Student: The target is a PH domain protein from Prevotellaceae: MLHTSYIFTQERGEQLLVIDRGRLARRQVVRLSEVVKVMPMKRLGGLSRFVMVVYGSDRMVAVEPENEDAFCKELMKRLKAYDETNE

The starting binder is a nanobody, numbered sequentially along its chain: QVQLVESGGGVVQTGDSLMLSCTVSGHSISKLAAGWFRQTPRKQREFVAAIYVARGKTIYGNSVKGRFTVSRDNAKNMVYLRMNSLKPEDTAVYFCAVALNRYANIENPDNVDYWGQGTQVTVSS

A model of the two together, with the target as the first chain:
């Protein structure tokens, strides 16, 4: 039973979403500057909900935060701040 | 208020090319998701193509991939759909669509904030 952590951080001026899937699992790093779309999704008969983040050149990551509304609100806040600073 | 006006529709032959234009007023397209849907009288609107303008990322419906190209001109505030190798099954009313949330899944018509009035494309056998 691995616990996935979703961490919003900043390194060298770059806004990041870090997806940490456990001690020996690969960490995924999504640069917010590369995000294309954010897709809340539903699943019947299994996991209830997840968010698909599309970024970079055709890359995707599915995230399953415990509080999807709070996660999406924070993600959109940081995307908006990035857009206002860099565009 | 945002207004979308399509142009360029018409009657063409199988195998022809056609370019549709969408003039956007009331909002800059540079920070939007914009695209195209199509509809025949007895079917739901079908996603055709879209561009996430800030990143220049394009996406296409499976039935048009490889034949259609979506593009934009930020200076003219216009979105385009180049349609090549047209088939009778491409016959439809084509609608320009805009999502103000530039990260929205524009393939889902429920996420579209503004629609154009549509332009008819008819492809003869």
């Amino acid at each position: 039973m691995l616990h996935t952590s979703y961490i919003f951080t900043q390194e060298r001026g770059e806004q990041l979403l870090v997806i940490d899937r456990g001690r020996l699992a690969r960490r995924q790093v999504v640069r917010l500057s590369e995000v294309v779309k954010v897709m809340p999704m539903k699943r019947l008969g299994g996991l209830s909900r997840f968010v698909m983040v599309v970024y970079g050149s055709d890359r995707m990551v599915a995230v399953e935060p415990e509080n999807e509304d709070a996660f999406c609100k924070e993600l959109m806040k940081r995307l908006k701040a990035y857009d206002e600073t860099n565009e | 208020q945002v207004q979308l006006v399509e142009s360029g529709g018409g009657v063409v032959q199988t195998g022809d090319s056609l370019m549709l234009s969408c003039t956007v007023s009331g909002h800059s397209i540079s920070k939007l998701a914009a695209g195209w849907f199509r509809q025949t009288p007895r079917k739901q609107r079908e996603f055709v193509a879209a561009i996430y303008v800030a990143r220049g990322k394009t996406i296409y419906g499976n039935s048009v991939k490889g034949r259609f190209t979506v593009s934009r001109d930020n200076a003219k505030n216009m979105v385009y759909l180049r349609m090549n190798s047209l088939k009778p099954e491409d016959t439809a009313v084509y609608f320009c669509a805009v999502a103000l949330n530039r990260y929205a899944n524009i393939e889902n018509p429920d996420n579209v904030d503004y629609w154009g009035q549509g332009t008819q494309v008819t492809v003869s056998s």

Where do they meet?

Tutor: All structures and outcomes here are model predictions, not measurements. The site includes a target strand running through Val36, Lys37, Val38 and Met39, and a helix bearing Met76, Leu79 and Asp83.

From the binder's CDR2, Tyr52 lies against target Val36 and Lys37, Arg55 hydrogen-bonds to the backbone of Ser33 and Val35, and Lys57 pairs with Asp58. In CDR3, Arg102 forms salt bridges with target Asp83 and Glu87, Asn105 touches Met39, and Glu107 pairs with Lys37. Binder Tyr103 rests against Val35, Lys37, Met76 and Leu79 and hydrogen-bonds to Asp83, while its backbone bonds to that of Val38.

Student: What does Y52Q+R102Y do?

Tutor: It ranks far lower than the start, and the model cannot place it reliably. The mutations remove the ring against target Val36 and Lys37 and the positive charge facing Asp83 and Glu87. Either loss could be responsible.

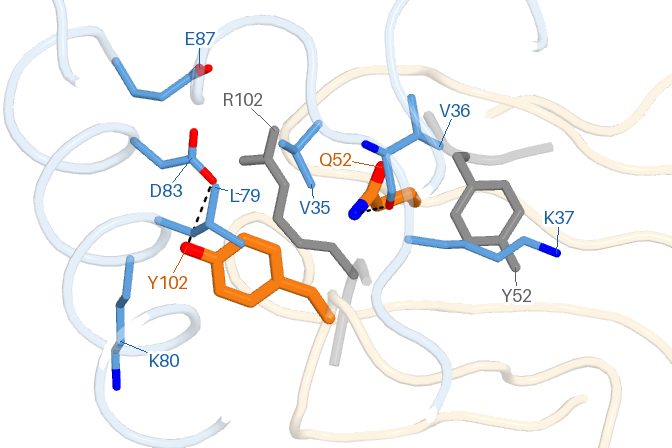
Y52Q+R102Y near target Val36, Lys37, Asp83 and Glu87, with old side chains gray, new ones orange and target residues blue. Here and below, any dashes link polar atoms that lie close in one sampled model; a bond that most other predictions lack is treated as absent in the text.

Student: And Y52L+Y103I?

Tutor: The calculation strongly disfavors it, giving no dependable pose. Both positions stay hydrophobic but lose their flat rings, and isoleucine cannot replace Tyr103's hydrogen bond to target Asp83. Greasiness alone seems insufficient for at least one of them.

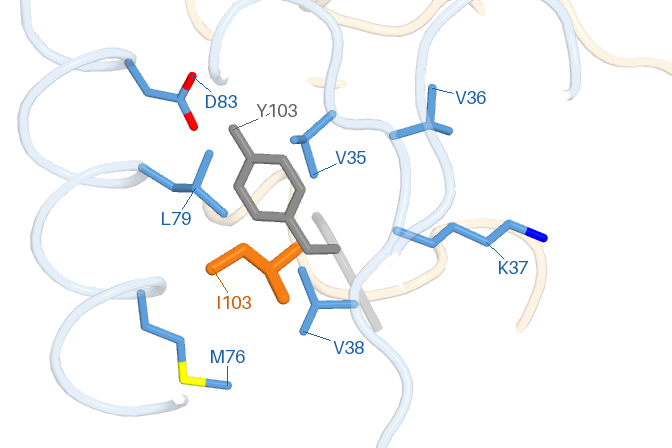
Y103I beside target Val35, Met76, Leu79 and Asp83.

Student: How about Y103R+N105L?

Tutor: This candidate scores far below the start, with its placement uncertain. Arginine would bring charge toward the target's nonpolar Met76 and Leu79, a plausible cost, but the leucine replacing Asn105 beside Met39 may contribute too.

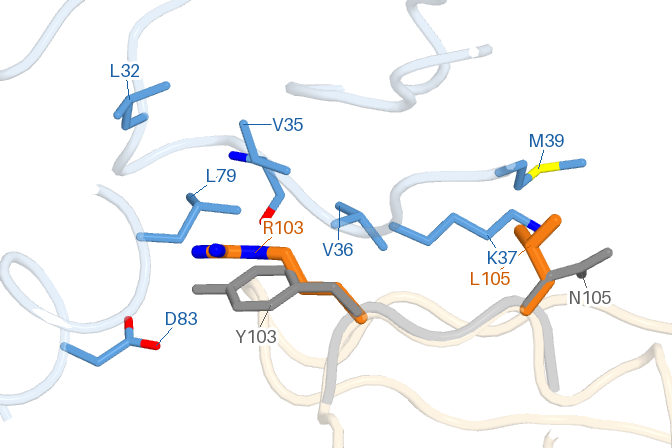
Y103R+N105L overlaid on the earlier pose, near target Met39, Leu79 and Asp83.

Student: What happens with K57V+R102E+N105D?

Tutor: It ranks lower. Binder Val57 still touches target Val36 but loses the salt bridge to Asp58, and Glu102 puts a negative charge near Asp83. Asp105 gains a salt bridge to target Lys37, which may offset some of that.

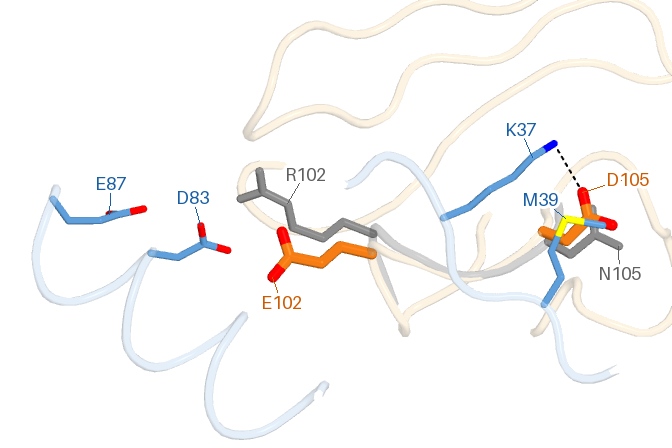
R102E and N105D with target Lys37, Met39, Asp83 and Glu87.

Student: And R55E+K57I+N105W?

Tutor: By the model, it is much less likely to bind, and no clear pose emerges. CDR2 gives up the side chains that bond to the target backbone and Asp58, while a bulky ring arrives beside Met39. This candidate cannot separate those effects.

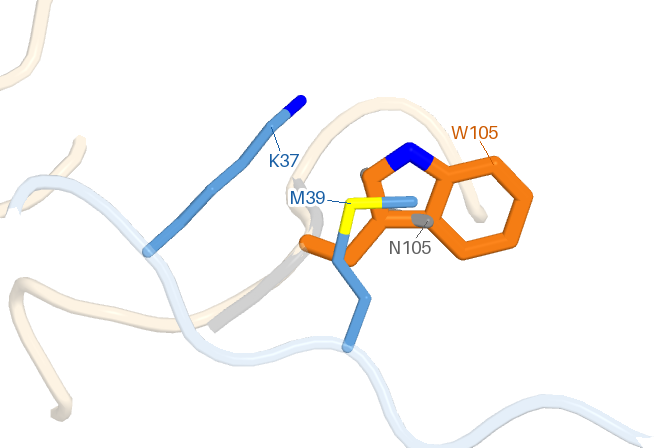
N105W overlaid on the earlier pose, beside target Lys37 and Met39.

Student: What about R102E alone?

Tutor: It is predicted to be very harmful, leaving the binder without a reliable placement. Arg102 pairs with target Asp83 and Glu87, so reversing its charge probably turns attraction into repulsion. The earlier candidate containing it falls less far, suggesting that its companion mutations compensate.

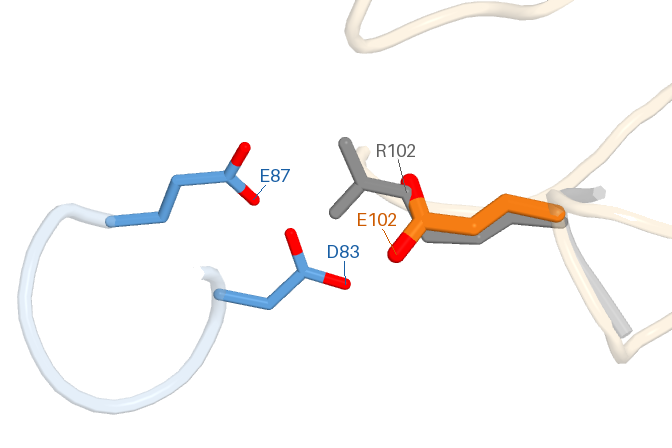
R102E overlaid on the earlier pose, near target Asp83 and Glu87.

Student: And N105R?

Tutor: That ranks far lower, with no trustworthy pose. A small neutral side chain against target Met39 becomes a long positive one, which neighboring Lys37 may repel.

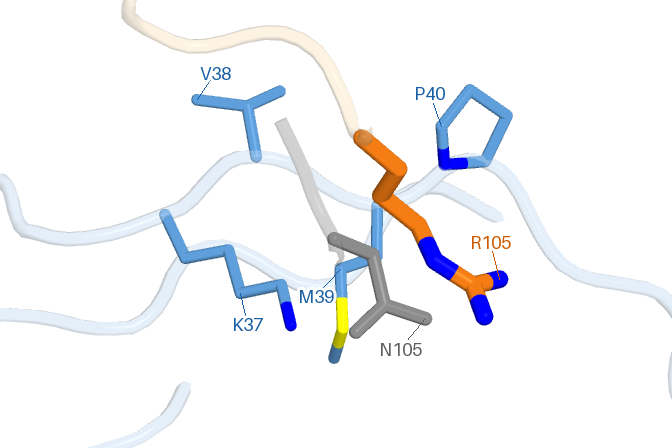
N105R near target Lys37, Met39 and Pro40.

Student: How does N105W fare by itself?

Tutor: It is predicted to be harmless, scoring about level with the start, which remains the current lead. Trp105 lies against target Lys37 as well as Met39, though binder Arg55 loses Ser33 and Tyr103 loses Lys37. There is evidently room here, so arginine's problem is more likely charge than size. It also points to the CDR2 mutations as the trouble in R55E+K57I+N105W.

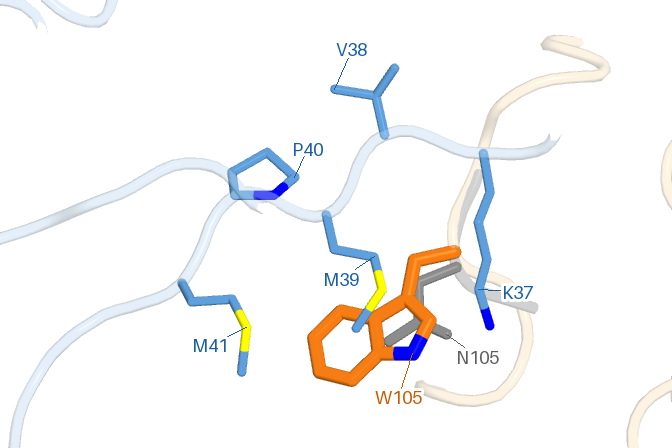
N105W beside target Lys37, Met39 and Met41.

Student: What about S30R+G56D+N105D?

Tutor: It scores above the start and becomes the current lead. Binder Asp105 keeps the contact with target Met39 and adds a salt bridge to Lys37. Arg30, in CDR1, only grazes target Glu87, and Asp56 makes no lasting contact. Elsewhere, binder Lys57 gains a hydrogen bond to the Ser57 backbone, while Arg55 loses Ser33 and Arg102 loses Glu87. The new salt bridge is an appealing explanation, but no candidate isolates it.

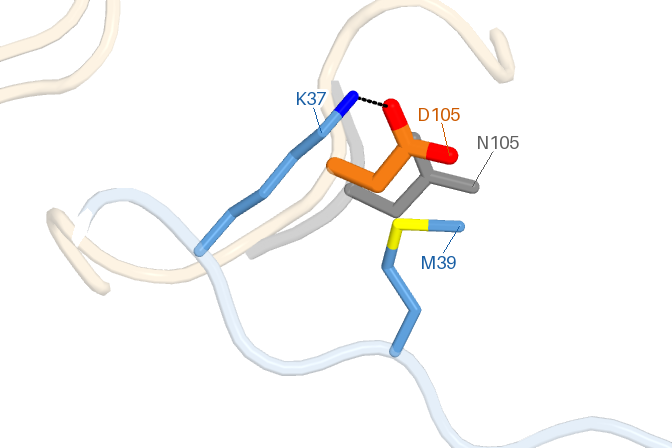
N105D with target Lys37 and Met39.

Student: From there, what does K31N+R55S+Y103E do?

Tutor: The model strongly disfavors it and cannot settle on a pose. Binder Lys31 and Arg55 have only marginal contacts in this lead, so suspicion falls on Glu103, which would put an acid among hydrophobic target residues and near Asp83.

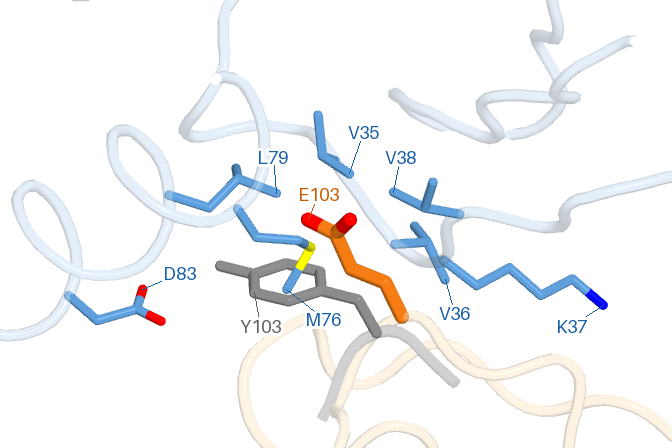
Y103E overlaid on the earlier pose, near target Met76, Leu79 and Asp83.

Student: And K57V+R102E?

Tutor: It ranks far below the current lead. Binder Val57 keeps target Val36 but loses the bonds to Ser57 and Asp58, and Glu102 again faces the like charge of Asp83. Arg55 picks up hydrogen bonds to the target backbone, apparently too little to compensate.

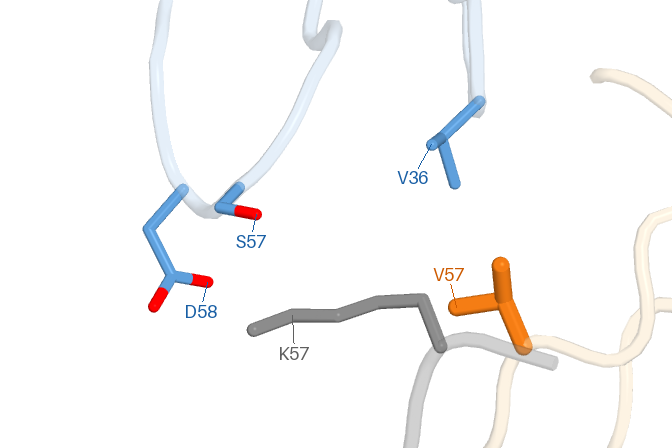
K57V beside target Val36, Ser57 and Asp58.

Student: How about Y103M?

Tutor: The predicted harm is large, and the pose becomes uncertain. Methionine could suit target Val35, Met76 and Leu79 chemically, but it lacks both a rigid ring and a hydroxyl for Asp83. This single mutation shows that Tyr103 matters, though not which feature matters more.

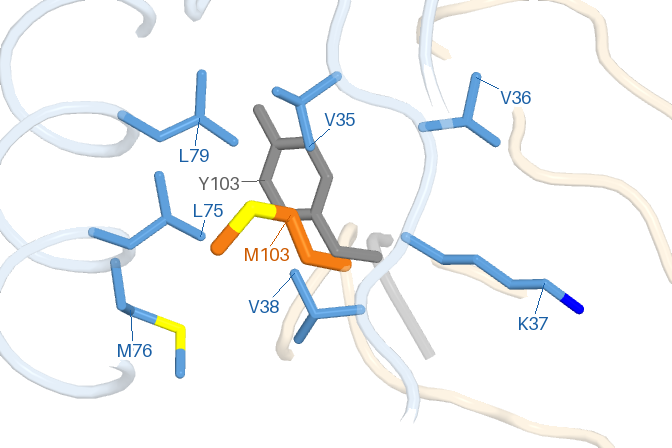
Y103M among target Val35, Met76 and Leu79.

Student: What of Y52W+N101S+R102H?

Tutor: It scores far below the current lead and has no dependable placement. Tryptophan enlarges the ring against target Val36 and Lys37, and binder Asn101 only brushes Met76 to begin with. Histidine, shorter than arginine and mostly neutral, would probably forfeit the salt bridge to Asp83, but the blame cannot be divided.

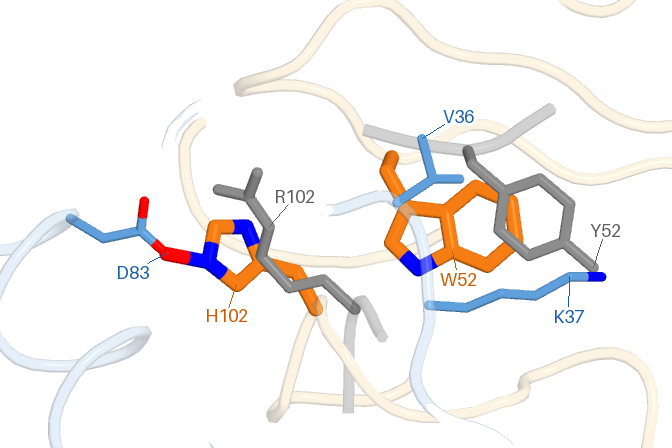
Y52W and R102H near target Val36, Lys37 and Asp83.

Student: And S28T+R30Y?

Tutor: The calculation favors it, making it the current lead. Binder Tyr30 rests against target Glu87, which arginine hardly reached, while position 28 has no stable contact before or after. Binder Arg55 now hydrogen-bonds to the backbone of Leu32, Ser33 and Val35. The gain may come from the ring or from that CDR2 adjustment.

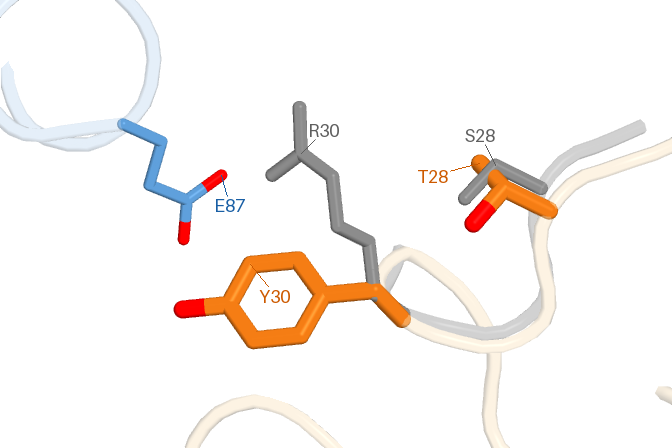
S28T+R30Y with target Glu87.

Student: What does Y52R+K57R+Y103H give?

Tutor: A candidate much less likely to bind, by the model, with no reliable pose. Arg52 would bring positive charge beside target Lys37, and His103 offers Met76 and Leu79 a smaller, more polar ring. These could mask any effect of the conservative K57R.

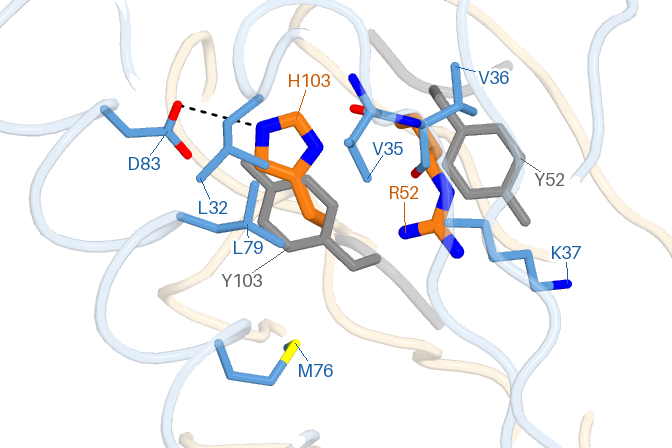
Y52R and Y103H near target Lys37, Met76, Leu79 and Asp83.

Student: And A54K?

Tutor: It ranks far lower. Binder Ala54 only skims target Glu87, whereas lysine forms a salt bridge with it. However, binder Tyr30 loses Glu87, and Arg55 loses both its bond to the Leu32 backbone and a salt bridge it makes to Asp83 in this lead. Lysine may displace its neighbors, so an added charge pair need not be a net gain.

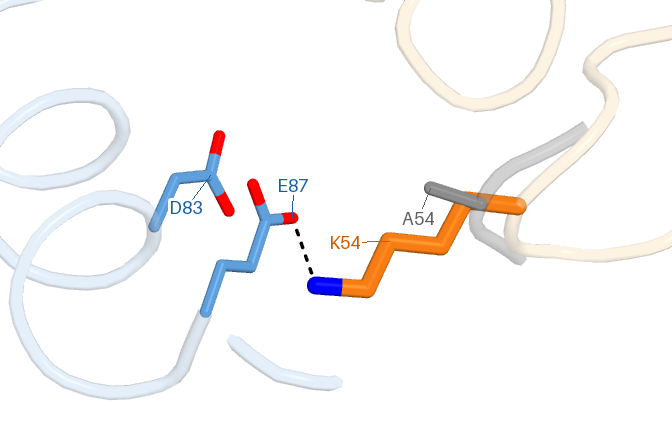
A54K near target Asp83 and Glu87.

Student: How does K31Y+A104G do?

Tutor: It is heavily disfavored, and the model cannot place it with confidence. Binder Lys31 and Ala104 only graze target Glu87 and Lys37, respectively, so the contacts do not explain this. Glycine might loosen the loop beside Tyr103.

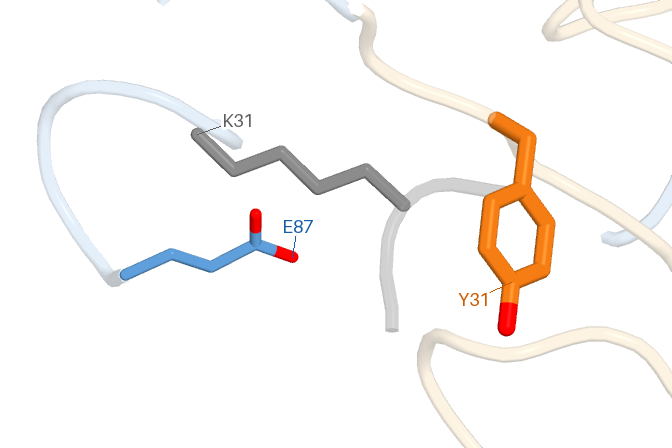
K31Y overlaid on the earlier pose, near target Glu87.

Student: What about I59F?

Tutor: It is predicted to be helpful and becomes the current lead. In CDR2, Ile59 scarcely reaches target Lys37, but phenylalanine lies against both Val36 and Lys37. The broader ring probably covers more of the valine and of lysine's hydrocarbon stem. Binder Arg55 loses its salt bridge to Asp83 here too, so that loss alone is unlikely to explain A54K.

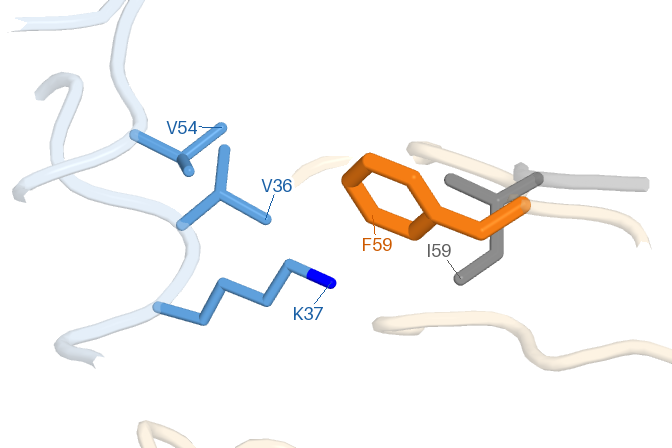
I59F beside target Val36, Lys37 and Val54.

Student: And R102S+Y103R+D105N?

Tutor: It scores far below the current lead. Binder Arg103 keeps the backbone bond to target Val38, touches Met76 and Leu79, and pairs with Asp83. Yet Ser102 gives up the salt bridges to Asp83 and Glu87, Asn105 gives up the one to Lys37, and Arg55 loses its bonds to Leu32 and Val35. The new contacts apparently cannot repay those losses.

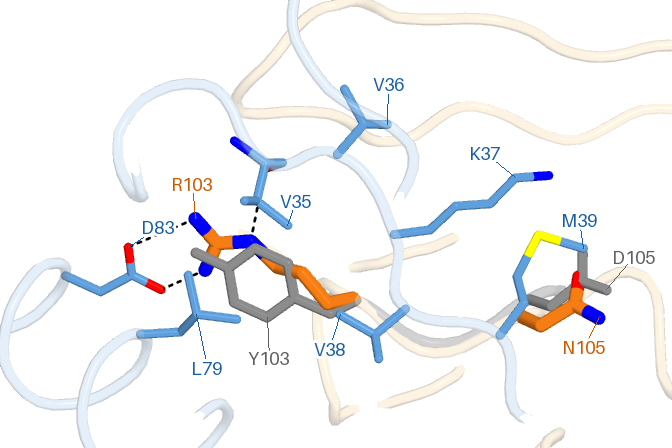
Y103R and D105N with target Lys37, Val38, Leu79 and Asp83.

Student: Which design comes out best overall?

Tutor: The one carrying S28T+S30Y+G56D+I59F+N105D, which ranks far above the start and has a confidently predicted interface. Its sequence is: QVQLVESGGGVVQTGDSLMLSCTVSGHTIYKLAAGWFRQTPRKQREFVAAIYVARDKTFYGNSVKGRFTVSRDNAKNMVYLRMNSLKPEDTAVYFCAVALNRYADIENPDNVDYWGQGTQVTVSS

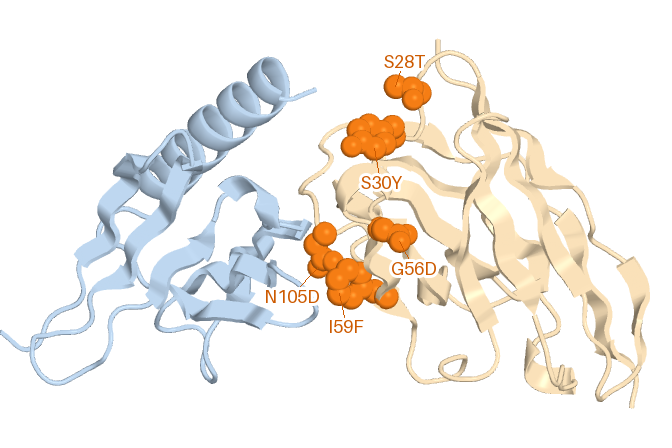
The final complex, target pale blue and binder pale orange, with side chains that differ from the start as orange spheres.

Student: So what does this target want from a binder?

Tutor: The predictions favor tyrosine at binder position 103, against target Val35, Met76 and Leu79, hydrogen-bonded to Asp83 and held backbone to backbone with Val38. They favor arginine at 102 facing Asp83 and Glu87, and aromatic rings at 52 and 59 over Val36 and Lys37. Of those two rings, only Phe59 is tested alone.

With less certainty, because their mutations come in groups, they favor Asp105 beside target Lys37, Tyr30 against Glu87, and keeping Arg55 and Lys57 to hydrogen-bond with the target backbone.

They argue against replacing Tyr103, placing an acid at 102, introducing arginine at 105, or adding lysine at 54, where its salt bridge comes at the expense of neighboring contacts.